# A nanobody against a Clostridium perfringens Crp/Fnr regulator, change by change

Target sequence: MKELYNLKQVLSHLEIYPNDKFERVNDEDFIIFRGHFGEIMYKIKGSKFARQLPYFNYTQDLFTKCE

Starting nanobody: QVQLVESGGGSVQAGGSLRLSCAASGNTFSIFVYGWFRQAPGKEREGVAALFTDLRIKYYADSVKGRFTVSLDNAKNTVYLQMNSLKPEDTALYYCAAPVNYDDDVPIREDSFGYWGQGTQVTVSA

Predicted structure:
Amino acid sequence: MKELYNLKQVLSHLEIYPNDKFERVNDEDFIIFRGHFGEIMYKIKGSKFARQLPYFNYTQDLFTKCE
Amino acid sequence: QVQLVESGGGSVQAGGSLRLSCAASGNTFSIFVYGWFRQAPGKEREGVAALFTDLRIKYYADSVKGRFTVSLDNAKNTVYLQMNSLKPEDTALYYCAAPVNYDDDVPIREDSFGYWGQGTQVTVSA
């Protein structure tokens, strides 16, 4: 079983390991990562655009660490 | 304290189906996730599914995704694992499990689970 992170745990992990990425459980194209300025971003696989993560929309989600 | 009791195991031919049950008792109000695990002879135990009760999120290992379905009957405090399109590699002792404590700072992983049933055997013949 992969480790299952809530959003708080993702954010805490990225403070320590800023180059790691996370995919949303049941939506594997949705990738969370830390941006150049330390902001938390998301990207849909296949899209060239990343956006800041709207935290309130994902407080009820789970994530798995990529790779 | 929580007790977990699995049932519904048995022998089936490849392509068949089984439904496992996990009856929970004791302080079941505190259970925020149920996990299904399996261990084949000579292999390490692996997690196959998890159900987060309040979030209503279901997680499946890649090896069972699309074939297995986890569900909860709150009235009976019973979690089910519906196993379809069974393969010989699904042969294992299947366990239901729940965490002992909630720790918001730590991700859920196999060692988060401290309450375990005794397991129910599933055997899939070619």

The target is a Crp/Fnr family transcriptional regulator from Clostridium perfringens, or possibly one domain of it, and the binder is a nanobody (VHH). Residues are numbered sequentially along each chain, not by an antibody scheme. All structures and changes in binding described here are computed predictions, not measurements.

The site centres on the target's N-terminal stretch, a loop from Met1 to Asn6 that leads into a helix carrying Lys8 and Gln9. The binder's CDR3 follows this stretch, with backbone hydrogen bonds to it and salt bridges to Glu3 and Lys8. CDR2 covers target Leu4 and the loop from Gln60 to Leu62, and also reaches Met1, Lys2 and Asn26.

Each mutant carries a single change in the binder and is compared with the reference, the best design up to that point. The starting nanobody is the first reference.

## Tyr59 to Phe

Tyr59, in CDR2, lies against target Met1 and Leu4 and hydrogen bonds to the backbone of Lys2. Phe keeps the ring and removes the hydroxyl. This mutant is predicted to be far less able to bind the target.

No reliable placement of the binder emerges, so there are no new contacts to read. Since the hydroxyl is the only difference, its bond to the target backbone is probably an important anchor. Tyr59 stays.

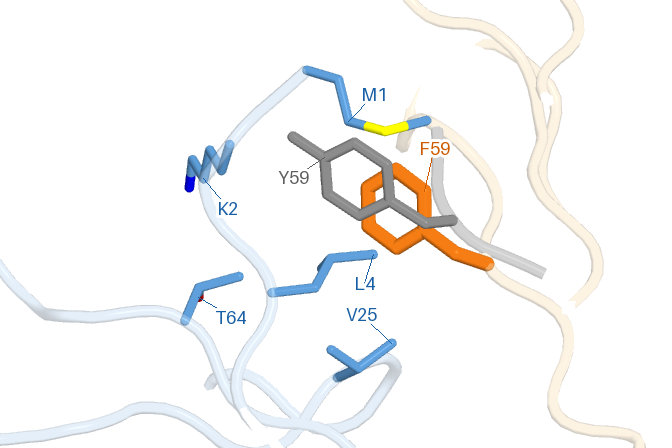
Binder Tyr59 to Phe, with the old side chain in gray, the new one in orange, and target Met1, Lys2, Leu4, Val25 and Thr64 in blue. Here and below, any dashes link polar atoms that lie close in one sampled model; some don't hold up in repeat predictions, and the text doesn't count them.

## Pro99 to Leu

Pro99 sits near the start of CDR3 and has no consistent contact with the target. Applied to the reference, the change to Leu favors binding in the prediction.

Leu99 has no consistent contact either, but elsewhere binder Asp62 gains a salt bridge with target Lys2, and binder Tyr102 a hydrogen bond to target Asn6. Proline restricts the backbone, so replacing it may let CDR3 settle more comfortably on the site. The Leu99 mutant becomes the reference.

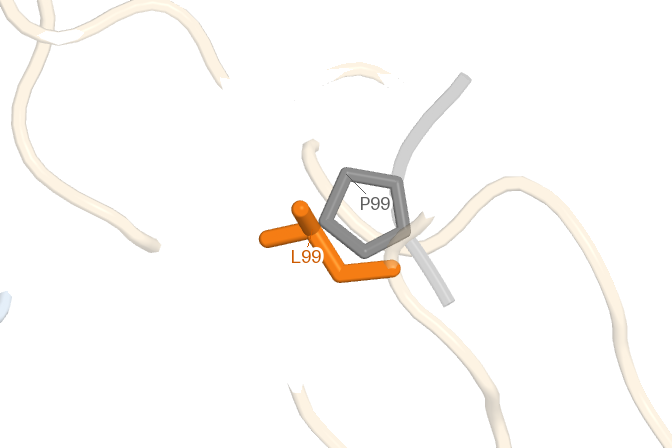
Binder Pro99 to Leu, with no target residue near enough to be drawn.

## Tyr102 to Thr

Tyr102, in CDR3, now hydrogen bonds to target Asn6. Thr also offers a hydroxyl, on a much shorter side chain. Predicted binding worsens.

Thr102 makes no lasting contact, presumably for lack of reach. The salt bridges from binder Asp62 to target Lys2 and from binder Asp105 to target Lys8 also go, as does the packing of binder Pro107 against target Gln9. Such scattered losses suggest that the tyrosine helps seat the whole loop, and it is retained.

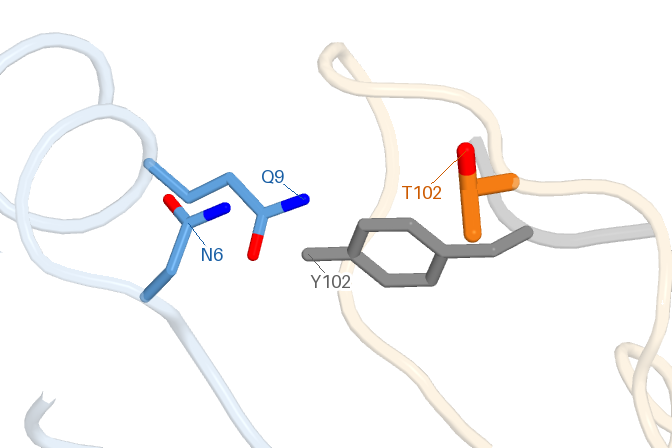
Binder Tyr102 to Thr, shown with target Asn6 and Gln9.

## Tyr59 to Phe, alongside Leu99

The hydroxyl of Tyr59 is removed again, now from the reference carrying Leu99, where the residue still touches target Met1 and Leu4 and bonds to the Lys2 backbone. The change makes computed binding weaker.

This time the complex can be interpreted. Phe59 rests against target Leu4 and Val25, without the hydrogen bond or the Met1 contact. A plain ring can still find nonpolar partners, but the hydroxyl seems to be what ties this position to the target's N-terminus. Tyr is preferred in both backgrounds and stays.

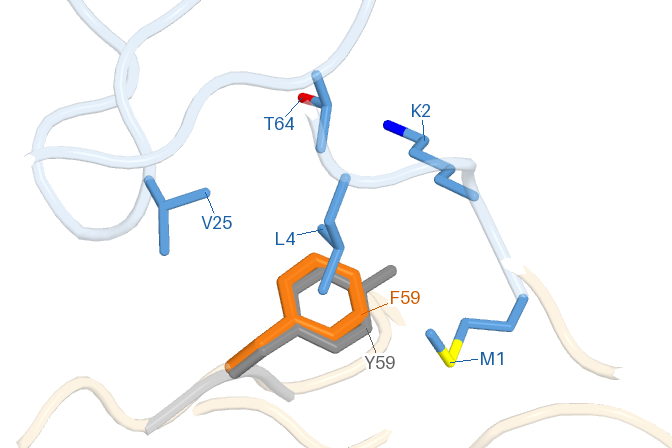
Binder Tyr59 to Phe, among target Met1, Lys2, Leu4, Val25 and Thr64.

## Phe52 to Ile

Phe52, in CDR2, packs against target Leu4 and Leu62. Ile is also hydrophobic, but smaller and branched close to the backbone. The mutant is modelled as an improved binder.

Ile52 keeps only the Leu62 contact, while binder Ile57 gains packing against target Val25, and binder Tyr59 against target Lys2. The likely reading is that the aromatic ring is bulkier than this spot needs, and removing it lets its CDR2 neighbours move in. Ile52 joins Leu99 in the reference.

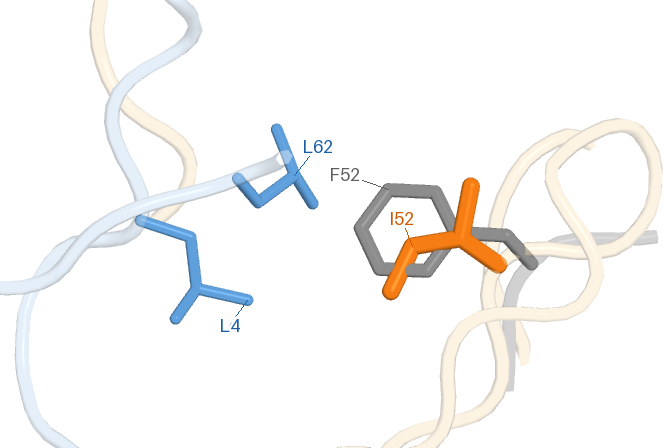
Binder Phe52 to Ile, beside target Leu4 and Leu62.

## Lys58 to Thr

Lys58, in CDR2, makes a backbone hydrogen bond to target Asn26. Thr shortens the side chain and removes its charge. The mutant is expected to be about as able to bind as the reference.

Thr58 makes the same bond, which is reasonable for a contact that runs through the main chain. The reference keeps Lys58.

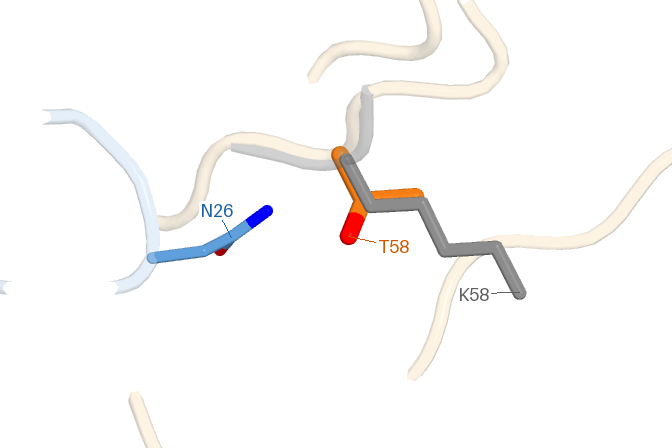
Binder Lys58 to Thr, next to target Asn26.

## Asp104 to Glu

Asp104, in CDR3, has backbone hydrogen bonds to target Asn6 and Gln9 and a salt bridge with Lys8. Glu carries the same charge one methylene further out. The change is essentially neutral for predicted binding.

Glu104 keeps the backbone bonds and loses the salt bridge. That ion pair appears dispensable, perhaps because binder Asp105 also pairs with target Lys8. The change is not carried forward.

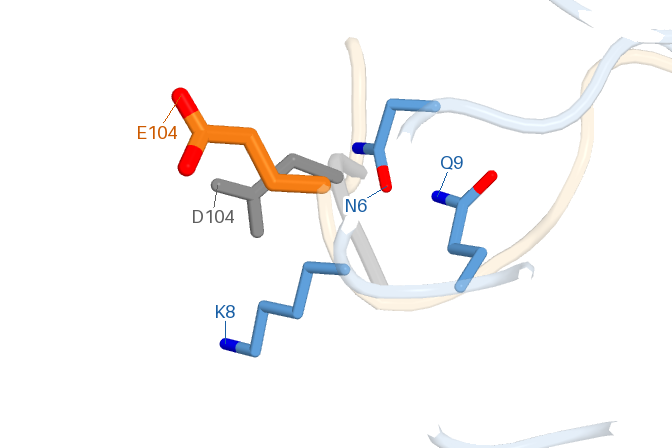
Binder Asp104 to Glu, with target Asn6, Lys8 and Gln9.

## Phe29 to Ser

Phe29, in CDR1, has no regular contact with the target, and Ser replaces its large ring with a small polar group. Computed binding holds steady.

Ser29 does not engage the target either, so the position probably contributes little to the interface. Phe29 remains.

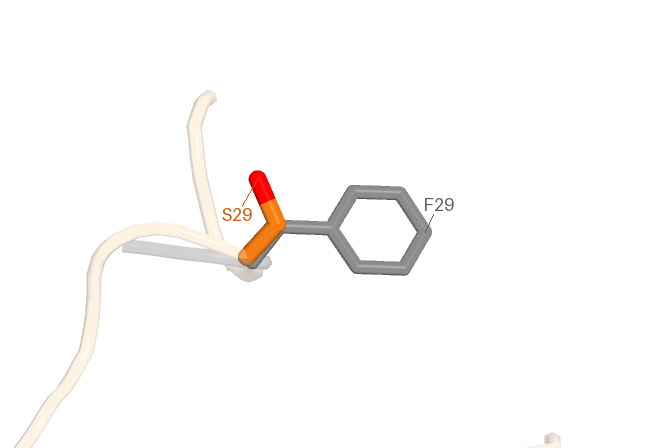
Binder Phe29 to Ser, with no target residue close enough to appear.

## Ile52 to Val

Ile52 rests on target Leu62. Val keeps the branching and is one carbon smaller. The change makes no appreciable difference to predicted binding.

Val52 only grazes Leu62, while the binder's framework residue Phe37 picks up a contact with target Met1, which may compensate. With Ile and Val about level and Phe behind Ile, modest size seems to count for more here than extensive contact. The reference keeps Ile52.

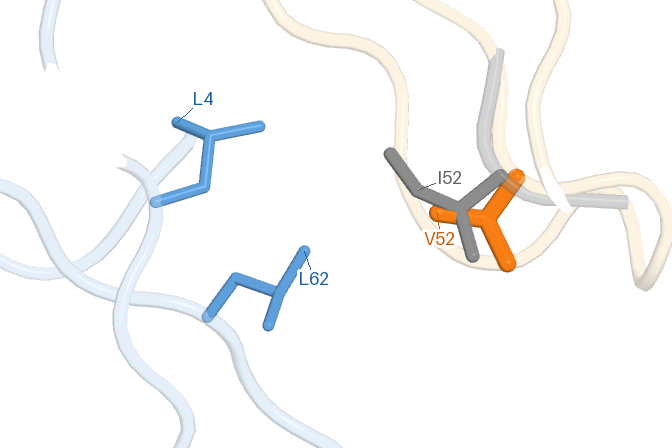
Binder Ile52 to Val, beside target Leu4 and Leu62.

## Ile108 to Leu

Ile108, in CDR3, shares a main-chain to main-chain hydrogen bond with target Leu4. Leu has the same atoms, with the branch one carbon further from the backbone. The mutant is modelled as a severely compromised binder.

The prediction no longer settles on a trustworthy complex, and the known contact does not explain why, since Leu has the same backbone groups. Beta-branched residues favor an extended chain, so Ile may hold the backbone in position for that bond, or its shape may simply fit better. Ile108 stays.

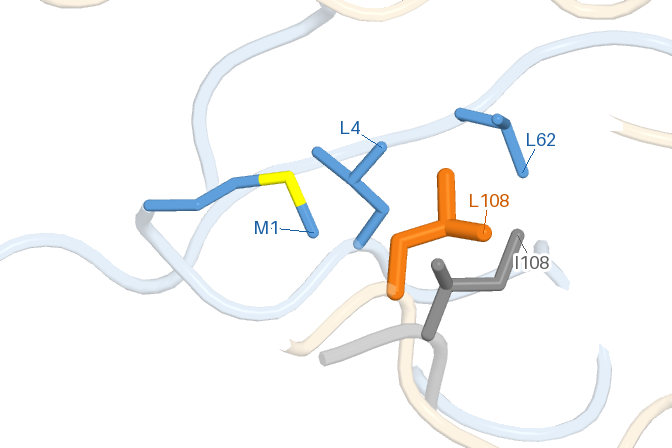
Binder Ile108 to Leu, overlaid on the reference's pose, with target Met1, Leu4 and Leu62.

## Phe113 to Pro

Phe113, near the end of CDR3, lies against target Met1. Pro takes away both the aromatic ring and the backbone NH. This mutant is predicted to be much less able to bind.

There is no dependable bound structure to inspect. Loss of the surface against Met1 and distortion of the loop by proline are both plausible causes, and this mutant cannot separate them. Phe113 is retained.

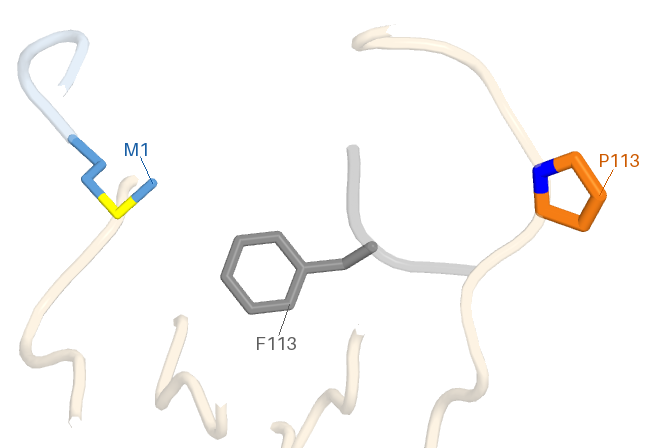
Binder Phe113 to Pro, overlaid on the reference's pose, with target Met1.

## Lys58 to Met

Lys58, with its backbone bond to target Asn26, is changed to Met, which is similarly long but uncharged. The computed effect on binding is roughly neutral.

The backbone bond persists. Binder Tyr59 gains packing against target Thr64, but binder Asp62 comes close to target Glu28, another negative charge. These effects may cancel, or both may be small. The reference is unchanged.

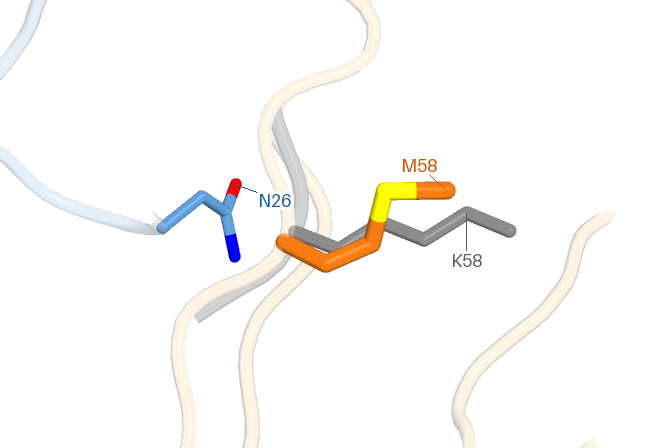
Binder Lys58 to Met, next to target Asn26.

## Ile57 to Met

Ile57, in CDR2, sits against target Val25, Asp61 and Leu62. Met is also nonpolar, but longer and unbranched. Predicted binding worsens.

Met57 touches the same residues, so the contacts alone do not account for the result. One possibility is that the stiffer Ile fits more snugly and gives up less freedom on binding. Ile57 stays.

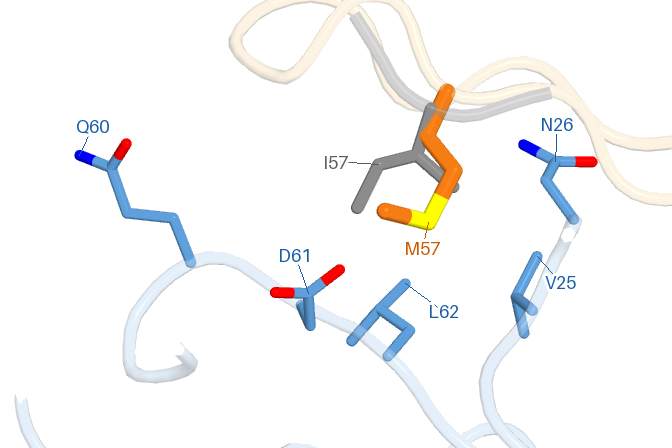
Binder Ile57 to Met, among target Val25, Asn26, Gln60, Asp61 and Leu62.

## Arg109 to Lys

Arg109, in CDR3, lies along target Glu3 and forms a salt bridge with it. Lys keeps the positive charge on a smaller head group. The change leaves modelled binding much the same.

Lys109 retains the packing without the salt bridge. As at position 104, an individual ion pair seems to add little, possibly because water competes well for the charges. Arg109 remains.

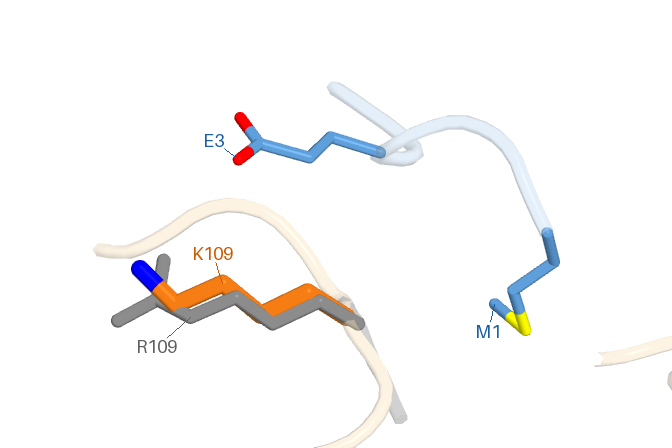
Binder Arg109 to Lys, with target Met1 and Glu3.

## Val33 to Ala

Val33, in CDR1, makes no persistent contact with the target, and Ala trims it to a methyl group. In the prediction, the mutant behaves as an improved binder.

Ala33 also stays off the target, but binder Phe37 now packs against target Met1. The effect is presumably indirect, with the smaller side chain allowing nearby loops to shift. The Phe37 contact may not be the whole reason, since it also appears with Val52 without a net gain. Ala33 joins Ile52 and Leu99 in the reference.

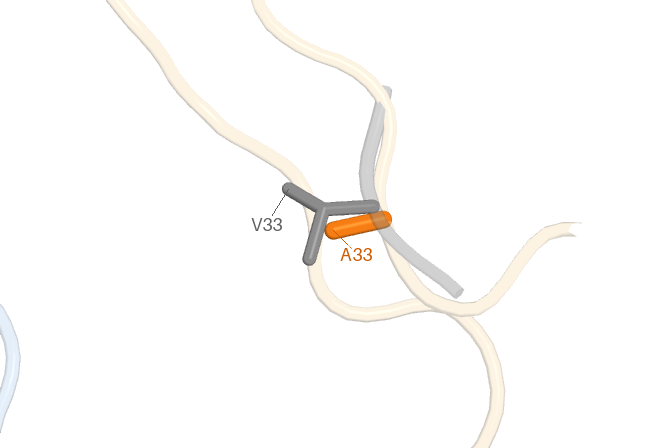
Binder Val33 to Ala, with no target residue near enough to be shown.

## Lys58 to Thr, alongside Ala33

In the reference carrying Ala33, Lys58 still bonds to target Asn26 through the backbone, and it is again changed to Thr. The mutant is expected to bind about as well as the reference.

Thr58 preserves the bond, so the tolerance at this position appears to carry over to the new background. Lys58 is kept.

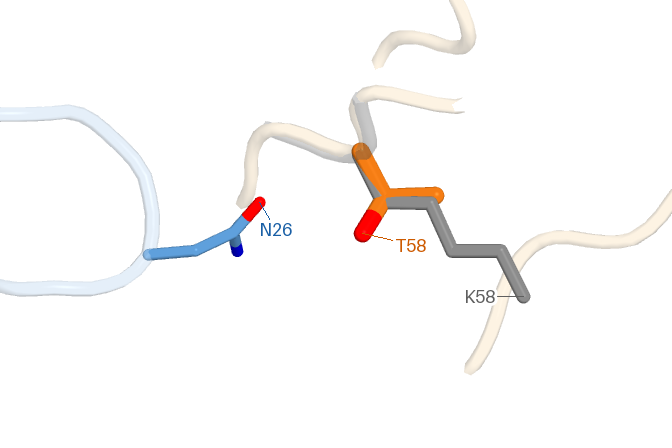
Binder Lys58 to Thr, shown with target Asn26.

## Lys58 to Ser

The same Lys58, backbone-bonded to target Asn26, is changed to the still smaller Ser. Applied to the reference, this is about neutral for predicted binding.

Ser58 makes the same bond. Lys, Thr, Met and Ser differ in charge, length and branching, which suggests that the target mainly uses the main chain here. The reference stays as it is.

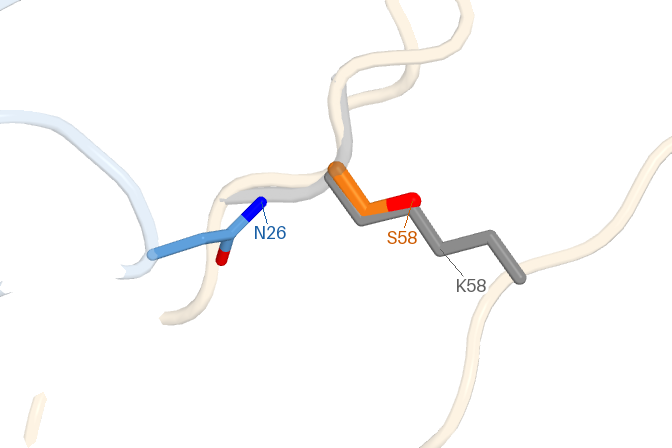
Binder Lys58 to Ser, next to target Asn26.

## Val33 to Ala, Phe52 to Ile and Pro99 to Leu together

The best design of the run: QVQLVESGGGSVQAGGSLRLSCAASGNTFSIFAYGWFRQAPGKEREGVAALITDLRIKYYADSVKGRFTVSLDNAKNTVYLQMNSLKPEDTALYYCAALVNYDDDVPIREDSFGYWGQGTQVTVSA

With these changes the nanobody is predicted to bind far better than the starting design, and its interface is modelled with confidence. Of the changed residues, only Ile52 consistently touches the target. The added contacts come from residues present all along, including binder Tyr102 at target Asn6 and the framework residues Phe37, Asp62 and Lys65 at target Met1, Lys2 and Glu28, respectively.

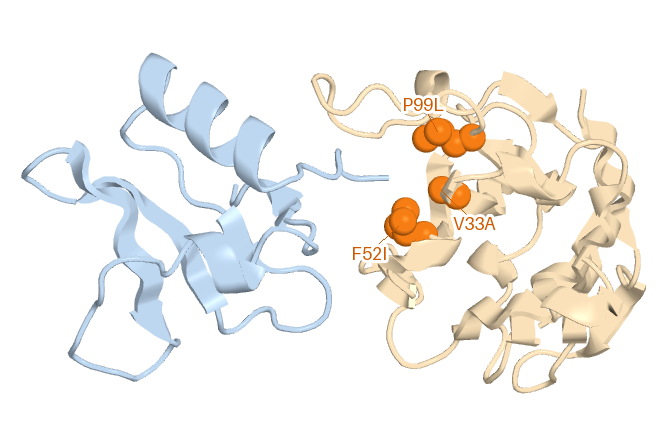
The whole final complex, with the target in pale blue, the binder in pale orange and the side chains that differ from the start as orange spheres.

## What this target wants from a binder

The predictions favor a binder that holds the target's N-terminal stretch by its backbone and packs around Met1 and Leu4. That calls for Tyr at binder position 59, with its hydroxyl available to the target's Lys2 backbone, and Ile at 108, where the main chain pairs with target Leu4. Phe at 113 against target Met1 and Tyr at 102, long enough to reach target Asn6, are also preferred over the replacements tried.

Against target Val25 and Leu62, the predictions favor branched aliphatic side chains, with Ile at binder position 57 and Ile or Val at 52. Behind the interface they favor Ala at 33 and Leu at 99, so positions without direct contact deserve attention. Binder position 58 accepts varied side chains, 29 tolerates Ser, and charge-preserving swaps at 104 and 109 cost little, although charge removal at those two is untested.

The choices to avoid, on these predictions, are Pro at 99 or 113, the bulk of Phe at 52 and the short reach of Thr at 102. Changes that look conservative need equal care, since Tyr59 to Phe, Ile108 to Leu and Ile57 to Met all weaken modelled binding.